# Changing an antibody Fv against GrdX

The target is the GrdX protein from Synergistota: MSDVDSLGIVTNNPRMTADFAVVHGVVRLYGVEGSPLDVLTRAETLLQEGYRLVSAPLPPNIPLMRAPYRSLLVQRDVRRYDVAGLKALAKARERMETQRAIDASAGPGSDADFALIDEELLLRTLRDHKLGLALDAGGGEASR

The starting Fv, numbered sequentially along each chain: VH: EVTLKESGPALVKPTQTLTLTCTFSGFSELDLFGSFGWIRQPPGKALEWLANILYTNTKKYNPSLKNRLTISKDTSKNQVVLTMTNMDPVDTATYYCARLMGPYIKVWGQGTMVTVSS VL: DIQMTQSPSSLSASVGDRVTITCLASEDIDDFLAWYQQKPGKAPKLLIYAADKLQSGVPSRFSGSGSGTDYTLTISSLQPEDFATYYCQQHRNGHRTFGGGTKVEIK

Modelled complex:
Amino acid sequence: MSDVDSLGIVTNNPRMTADFAVVHGVVRLYGVEGSPLDVLTRAETLLQEGYRLVSAPLPPNIPLMRAPYRSLLVQRDVRRYDVAGLKALAKARERMETQRAIDASAGPGSDADFALIDEELLLRTLRDHKLGLALDAGGGEASR
Amino acid sequence: EVTLKESGPALVKPTQTLTLTCTFSGFSELDLFGSFGWIRQPPGKALEWLANILYTNTKKYNPSLKNRLTISKDTSKNQVVLTMTNMDPVDTATYYCARLMGPYIKVWGQGTMVTVSS
Amino acid sequence: DIQMTQSPSSLSASVGDRVTITCLASEDIDDFLAWYQQKPGKAPKLLIYAADKLQSGVPSRFSGSGSGTDYTLTISSLQPEDFATYYCQQHRNGHRTFGGGTKVEIK
Repeated sequence: MSDVDSLGIVTNNPRMTADFAVVHGVVRLYGVEGSPLDVLTRAETLLQEGYRLVSAPLPPNIPLMRAPYRSLLVQRDVRRYDVAGLKALAKARERMETQRAIDASAGPGSDADFALIDEELLLRTLRDHKLGLALDAGGGEASR
Repeated sequence: EVTLKESGPALVKPTQTLTLTCTFSGFSELDLFGSFGWIRQPPGKALEWLANILYTNTKKYNPSLKNRLTISKDTSKNQVVLTMTNMDPVDTATYYCARLMGPYIKVWGQGTMVTVSS
Repeated sequence: DIQMTQSPSSLSASVGDRVTITCLASEDIDDFLAWYQQKPGKAPKLLIYAADKLQSGVPSRFSGSGSGTDYTLTISSLQPEDFATYYCQQHRNGHRTFGGGTKVEIK
């Protein structure tokens, strides 16, 4: 079914290319010019237009809240409106804005390193999402 | 159950600014995360989308009309407001307020007819 | 901006007929498409969402199909209450475009 395979990436990370999307079975790439906060804005719009949020939107630590790159996995969800995802995005925005106001720099490290870290986080999310789909599909036994 | 009621002038002169208000009521806590929009329909013609205001206050406008449109929301008054500048007789239409949950219009207002004439 | 070309603009049909209405998008809209029904003097009503999903309370004689740029609404056996104008609407890029409408009239 096309609905199950309708994954998208919302990203400002230059490592997220059309070829990357094809290799990893992602149907759509939503490139964003600007900061990770602009990536959150694009994700908020997509959720209101028929997507759900697959990624945890808050970066895992303070340096990454200030990093130059962010990628979020989204999926079309024709059956529900992802209010929980919208709340999570709003909370992530608040935390990232607070940390960036304190210090605009993610600390030592290169943009290339932050791009690789962001890619690794996305691939982990994608792997976990695909494992969840495989477990759901493998549960084809009648549990009635 | 969400209900929508459009209000505003029935007659506007050319070049004037139209202001339409949509008052909404009867919505649940989950409905606070919905979006609103405006659609118009000239007599005997097709529907035309004008604008949406998303839950996050992000605004989307019909590109052919964007310089003439402003949408805003006042949640304290349960209102969505559309302003359209420089009205012309071709803008004569029924104007509908719409409620979206996600990308689809779930509730339409009854519509209000706006005539633009000297 | 994405243009929607809906055809035919009108058709005449008898009760019991199979009716097919087509929408062509100017670019791939990835099933971000809805069908609305409008009766004279009334606001539109949602019939089909996500190209092929039936809205709650809509009779099963209505169905949607298609993908990419080509989409179809089918009424398998036309009923008297189905004489109305039908609109497709895309929302792929956050901007919404309606088709020109198809008026279904009694023959």

All structures and binding effects here come from computed models of the complex, and none is measured.

## Design 1: VL R92E

Q: What does reversing a charge in CDR-L3 with VL R92E do?

A: Predicted affinity increases. The old arginine sits close to target R28, positive against positive, whereas glutamate forms a salt bridge with it. Turning repulsion into attraction likely explains the gain. Elsewhere, VH Y55 settles against target Q48 and L86, and VH Y104 hydrogen-bonds to the backbone of target V78. This design becomes the running best.

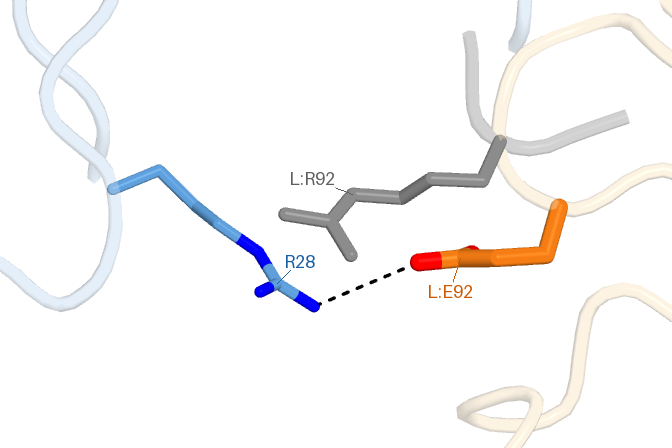
VL R92E beside target R28, with the old side chain in gray, the new one in orange and the target in blue. Throughout, dashed lines are the polar contacts of just the one model drawn; the text follows the consensus of the predictions, so the two can differ.

## Design 2: VH G102S

Q: How does adding a small side chain to CDR-H3 with VH G102S play out?

A: The modelled interaction gets much weaker. Glycine only grazes target Q48 and Y81, and with serine the complex cannot be modelled reliably, so there are no new contacts to interpret. The loop may need a backbone shape that glycine adopts more easily.

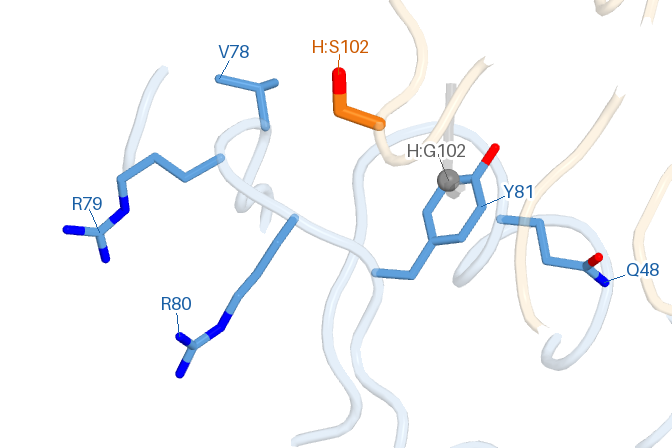
VH G102S with target Q48 and the stretch from V78 to Y81.

## Design 3: VH L54Y and VH K60R

Q: What comes of pairing VH L54Y and VH K60R in CDR-H2?

A: The pair brings a predicted gain. Tyrosine keeps leucine's packing against target T45 and Q48, and extends along that helix to touch and hydrogen-bond with E49. Where lysine only brushes target T45 and E49, arginine makes a salt bridge to E49, though it also approaches the target's positive R42. Better engagement of the acidic side chain is a plausible cause, but neither change can be credited alone. Both join the running best.

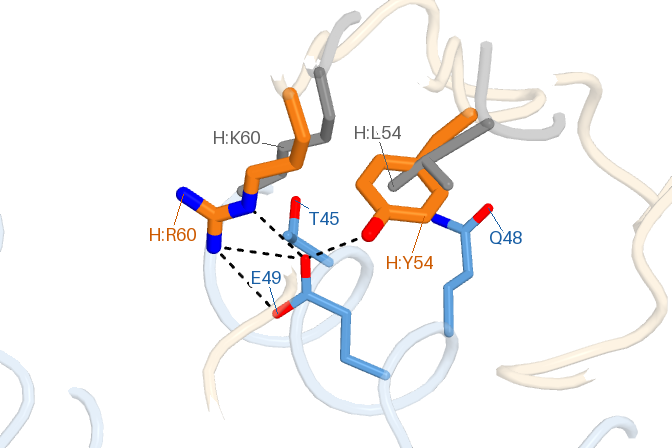
VH L54Y and VH K60R with target T45, Q48 and E49.

## Design 4: VH G102N

Q: What happens when VH G102N puts an amide into CDR-H3?

A: Predicted affinity decreases. Asparagine rests against target Y81, which glycine hardly reaches, but VH Y104 loses its hydrogen bond to the backbone of target V78. The loop may have to adjust to fit the side chain. Glycine stays.

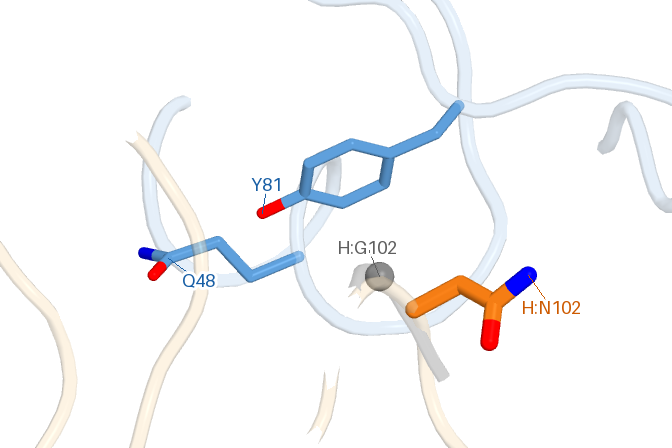
VH G102N with target Q48 and Y81.

## Design 5: VH P103L

Q: One position along, what is the effect of VH P103L?

A: Predicted affinity is essentially unchanged. Proline lies against target E49, and leucine keeps that contact while also reaching G50 and V78 in the target's loops. The added packing may be offset by the loss of proline's rigidity. The running best keeps proline.

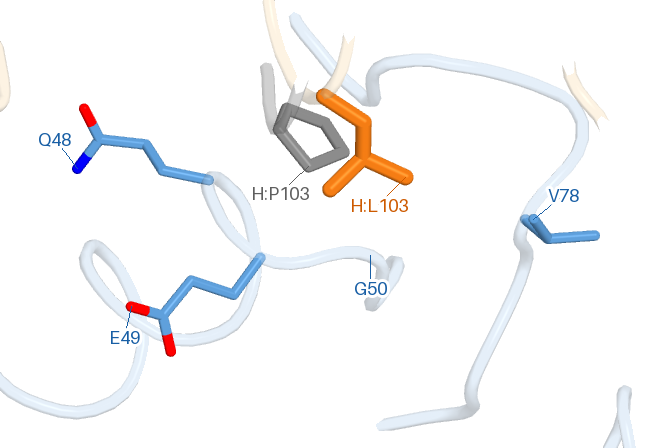
VH P103L with target Q48, E49, G50 and V78.

## Design 6: VH S35I and VH G102N

Q: How does VH G102N fare alongside VH S35I in CDR-H1?

A: The modelled interaction holds about level. Isoleucine leans on target Q48, which serine only skims, and asparagine meets target Y81 and hydrogen-bonds to the backbone of R80. VL H91 and VL R96 gain polar contacts with target E49. However, VH Y55 loses its packing against target Q48 and L86, and VH T56 its hydrogen bond to Q48. These shifts seem to cancel, and neither change is kept.

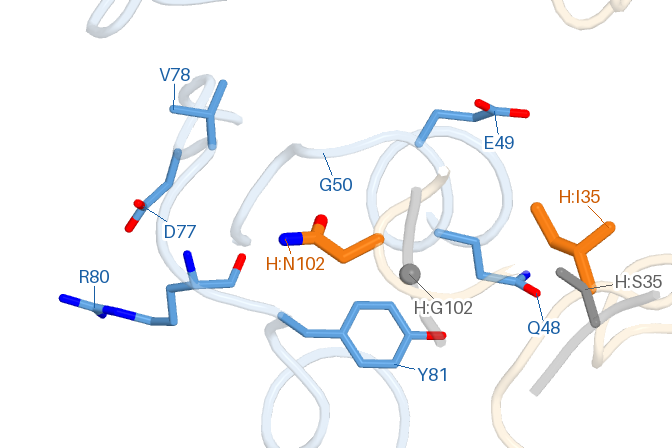
VH S35I and VH G102N with target residues including Q48, E49, R80 and Y81.

## Design 7: VH Y54L and VH T56S

Q: What do the smaller CDR-H2 side chains of VH Y54L and VH T56S do?

A: They produce a large predicted loss. Leucine still covers target T45 and Q48 but gives up the packing and hydrogen bond with E49. Serine stays against target E44 but lacks threonine's hydrogen bond to Q48. The salt bridge from VL E92 to target R28 also goes. These missing polar contacts probably contribute, though the two changes are not separated here.

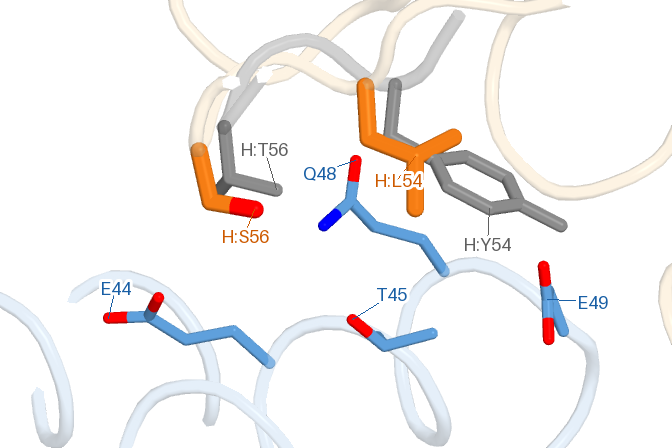
VH Y54L and VH T56S with target E44, T45, Q48 and E49.

## Design 8: VH Y54L and VL E92R

Q: What if VH Y54L and VL E92R restore two starting residues?

A: Predicted affinity decreases sharply. Leucine again lacks tyrosine's hold on target E49. In the running best, VL E92 forms salt bridges with target R28 and R76, and arginine replaces them with a like charge near R28. The result fits the earlier predicted gains and suggests that VH R60, still present, cannot sustain them alone.

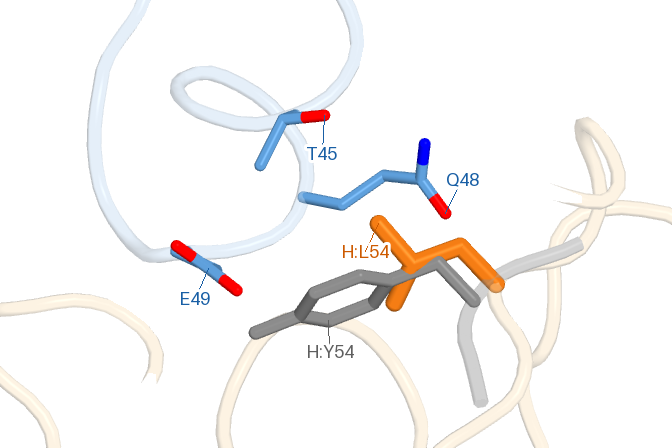
VH Y54L with target T45, Q48 and E49.

## Design 9: VH T58A

Q: How does the complex respond to trimming CDR-H2 with VH T58A?

A: The modelled interaction gets weaker. Threonine makes only glancing contact with target T41 and T45, and alanine still grazes T45, so local contacts explain little. The cause may be indirect: VH R60 loses its salt bridge to target E49 and VH Y104 its bond to the target V78 backbone, although VL D31 and VL R96 gain salt bridges. Threonine stays.

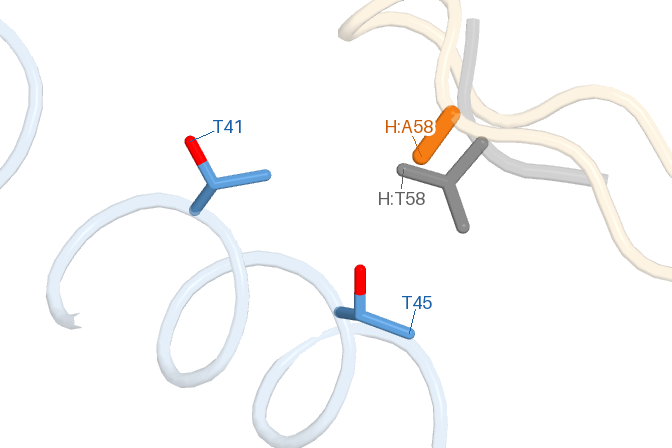
VH T58A with target T41 and T45.

## Design 10: VH Y104F

Q: What follows when VH Y104F removes a hydroxyl from CDR-H3?

A: The modelled interaction gets stronger. Tyrosine hydrogen-bonds to the backbone of target V78, while phenylalanine scarcely touches that residue, so this contact does not explain the result. Elsewhere, VL D31 gains a salt bridge to target R79 and VL E92 packs against target R76. Releasing the hydrogen bond may let VL sit more favorably against those arginines. The change enters the running best.

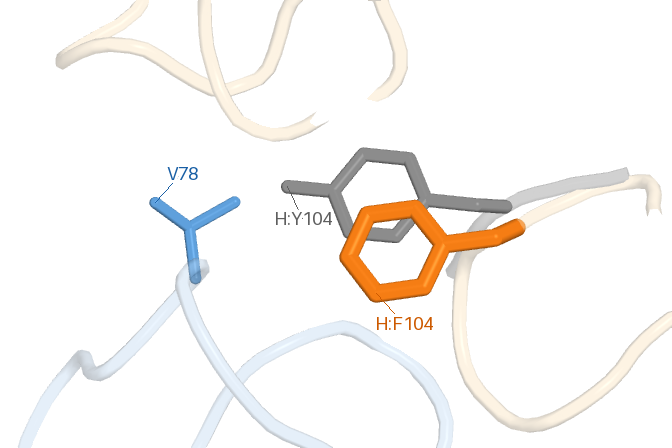
VH Y104F with target V78.

## Design 11: VH S35I

Q: What does VH S35I do as a single change?

A: It causes a large predicted loss. In the current running best, serine hydrogen-bonds to target Q48, whereas isoleucine can only pack there. VH Y55 also loses its packing against target Q48, and VH F33 against target Y81 and V83. A branched, nonpolar side chain may disturb the residues around the glutamine. The level outcome of design 6 suggests that the cost depends on the surrounding sequence.

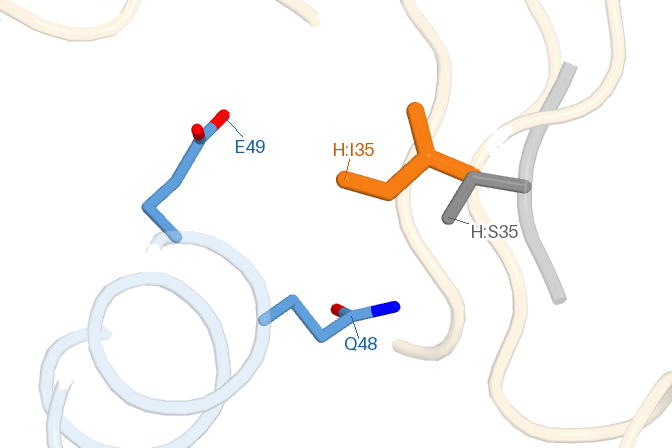
VH S35I with target Q48 and E49.

## Design 12: VH Y54L and VL D31N

Q: What results from combining VH Y54L with VL D31N in CDR-L1?

A: Predicted affinity decreases. Leucine once more drops the contacts with target E49. Neutral asparagine cannot keep aspartate's salt bridge to target R79 and only brushes V78 and R79. Either change, or both, could be responsible, and neither is kept.

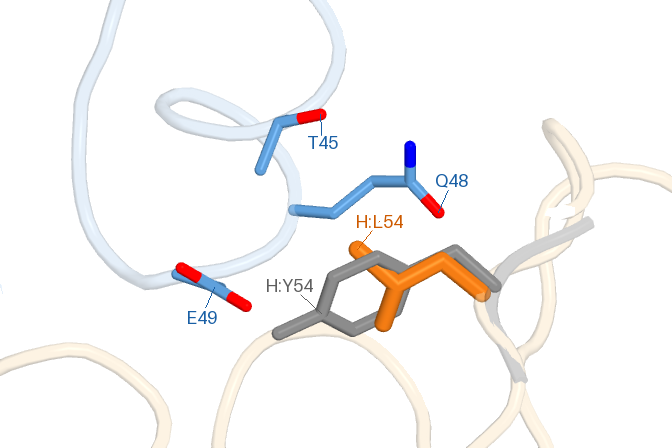
VH Y54L with target T45, Q48 and E49.

## Design 13: VH F33V and VH G102M

Q: How do VH F33V in CDR-H1 and VH G102M in CDR-H3 act together?

A: The modelled interaction gets far weaker. Valine retains the backbone hydrogen bond to target Y81 and packing with Y81, V83 and L86, but falls short of K87. Methionine lies against target E49, whereas glycine sits near Q48 and Y81. The whole Fv shifts, costing VH Y55 its packing and VH T56 its bond to target Q48. That movement may drive the loss, and either change could trigger it.

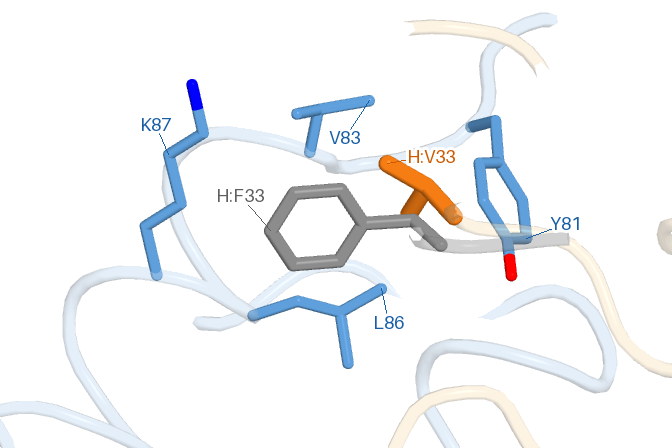
VH F33V with target Y81, V83, L86 and K87.

## Design 14: VH P103G and VL F32Y

Q: What is the effect of VH P103G together with VL F32Y?

A: Predicted affinity stays about the same. Glycine trades proline's contact with target E49 for a hydrogen bond between its backbone and that of target Q48. Tyrosine preserves phenylalanine's packing against target G50, R76 and V78 and adds a bond to the G50 backbone. Reduced packing by VH F33 and VH Y55 may offset the new bonds. The running best stands.

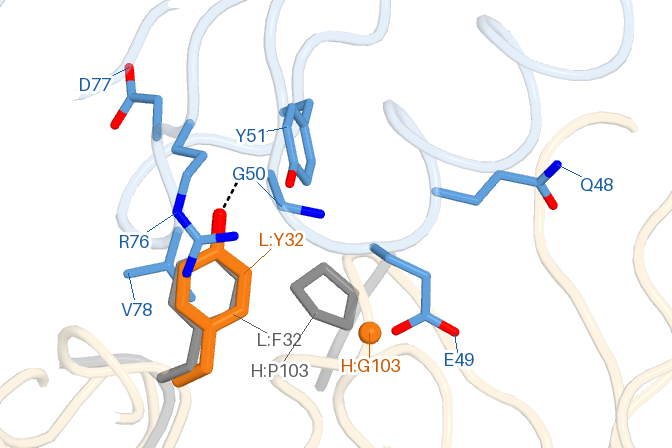
VH P103G and VL F32Y with target residues including Q48, E49, G50, R76 and V78.

## Design 15: VH G102N

Q: How does VH G102N behave now that VH F104 is in place?

A: Predicted affinity decreases steeply. Asparagine contacts target Q48 and Y81 more fully than glycine does, but VH F33 stops packing against target Y81, and VH P103 against target E49. As in designs 4 and 6, asparagine seems to gain its contacts at the expense of other binder residues, with a net cost that varies by context.

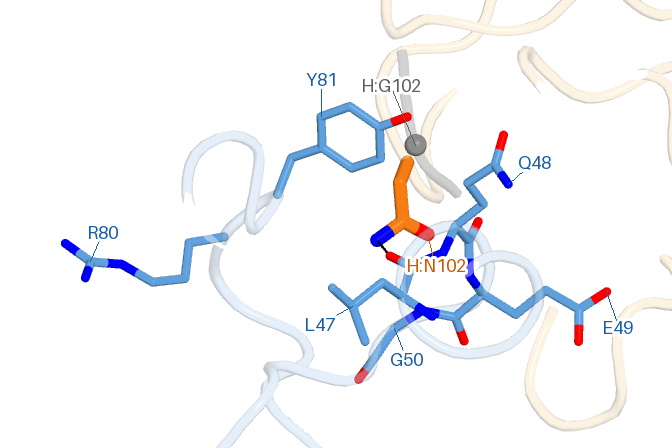
VH G102N with target residues including Q48, E49 and Y81.

## Design 16: VH T56S

Q: What does removing a methyl group with VH T56S do on its own?

A: The result is a predicted loss. Threonine rests against target E44 and hydrogen-bonds to Q48, while serine only skims T41, E44, T45 and Q48. VH F33 also loses packing with target Y81 and V83. Serine misses the same hydrogen bond in design 7, so the methyl group may help orient the hydroxyl. Threonine stays.

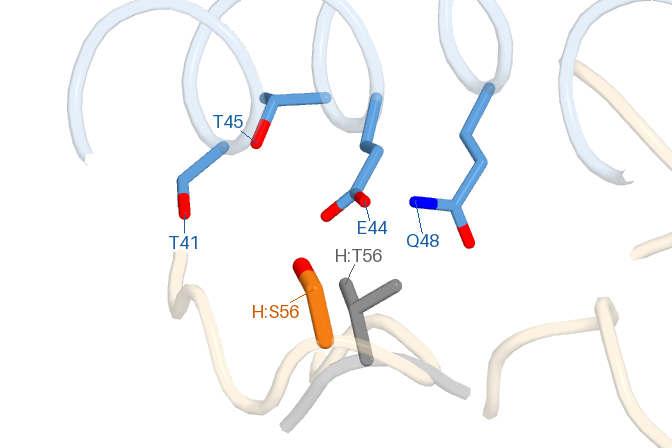
VH T56S with target T41, E44, T45 and Q48.

## The final design

Design 10 is the overall best, carrying VL R92E, VH L54Y, VH K60R and VH Y104F for a large predicted gain over the start.

Its sequence: VH: EVTLKESGPALVKPTQTLTLTCTFSGFSELDLFGSFGWIRQPPGKALEWLANIYYTNTKRYNPSLKNRLTISKDTSKNQVVLTMTNMDPVDTATYYCARLMGPFIKVWGQGTMVTVSS VL: DIQMTQSPSSLSASVGDRVTITCLASEDIDDFLAWYQQKPGKAPKLLIYAADKLQSGVPSRFSGSGSGTDYTLTISSLQPEDFATYYCQQHENGHRTFGGGTKVEIK

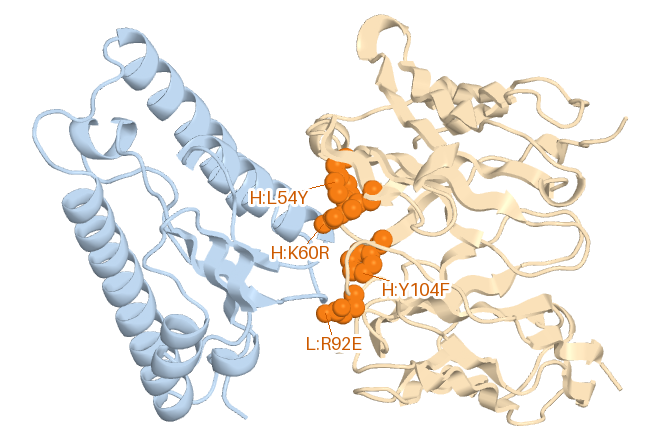
The whole final complex, with the target in pale blue, the binder in pale orange and side chains that differ from the start as orange spheres.

## What GrdX wants from a binder

On the target helix bearing E44, T45, Q48 and E49, the predictions favor side chains that combine packing with polar bonds. Target Q48 takes hydrogen bonds from small VH S35, branched VH T56 and the backbone of VH Y55. Target E49 pairs with a tyrosine at VH 54 and an arginine at VH 60, a combination whose individual shares remain unresolved.

Around target Y81, V83, L86 and K87, the models favor large nonpolar groups: VH F33 spans the patch, supported by VH Y55 and VH M101. The target's R76 and R79 suit acidic partners, supplied by VL D30, D31 and E92, while aromatic VL F32 covers target G50 and V78. At VH 104, phenylalanine is preferred to tyrosine.

The predictions argue against a positive charge at VL 92, isoleucine alone at VH 35, and trimming the threonines at VH 56 or 58. They also favor keeping glycine at VH 102, since no design that replaces it improves. Extra contacts from VH 102 or 103 bring no predicted gain here, so each new contact is best weighed against what the rest of the interface gives up.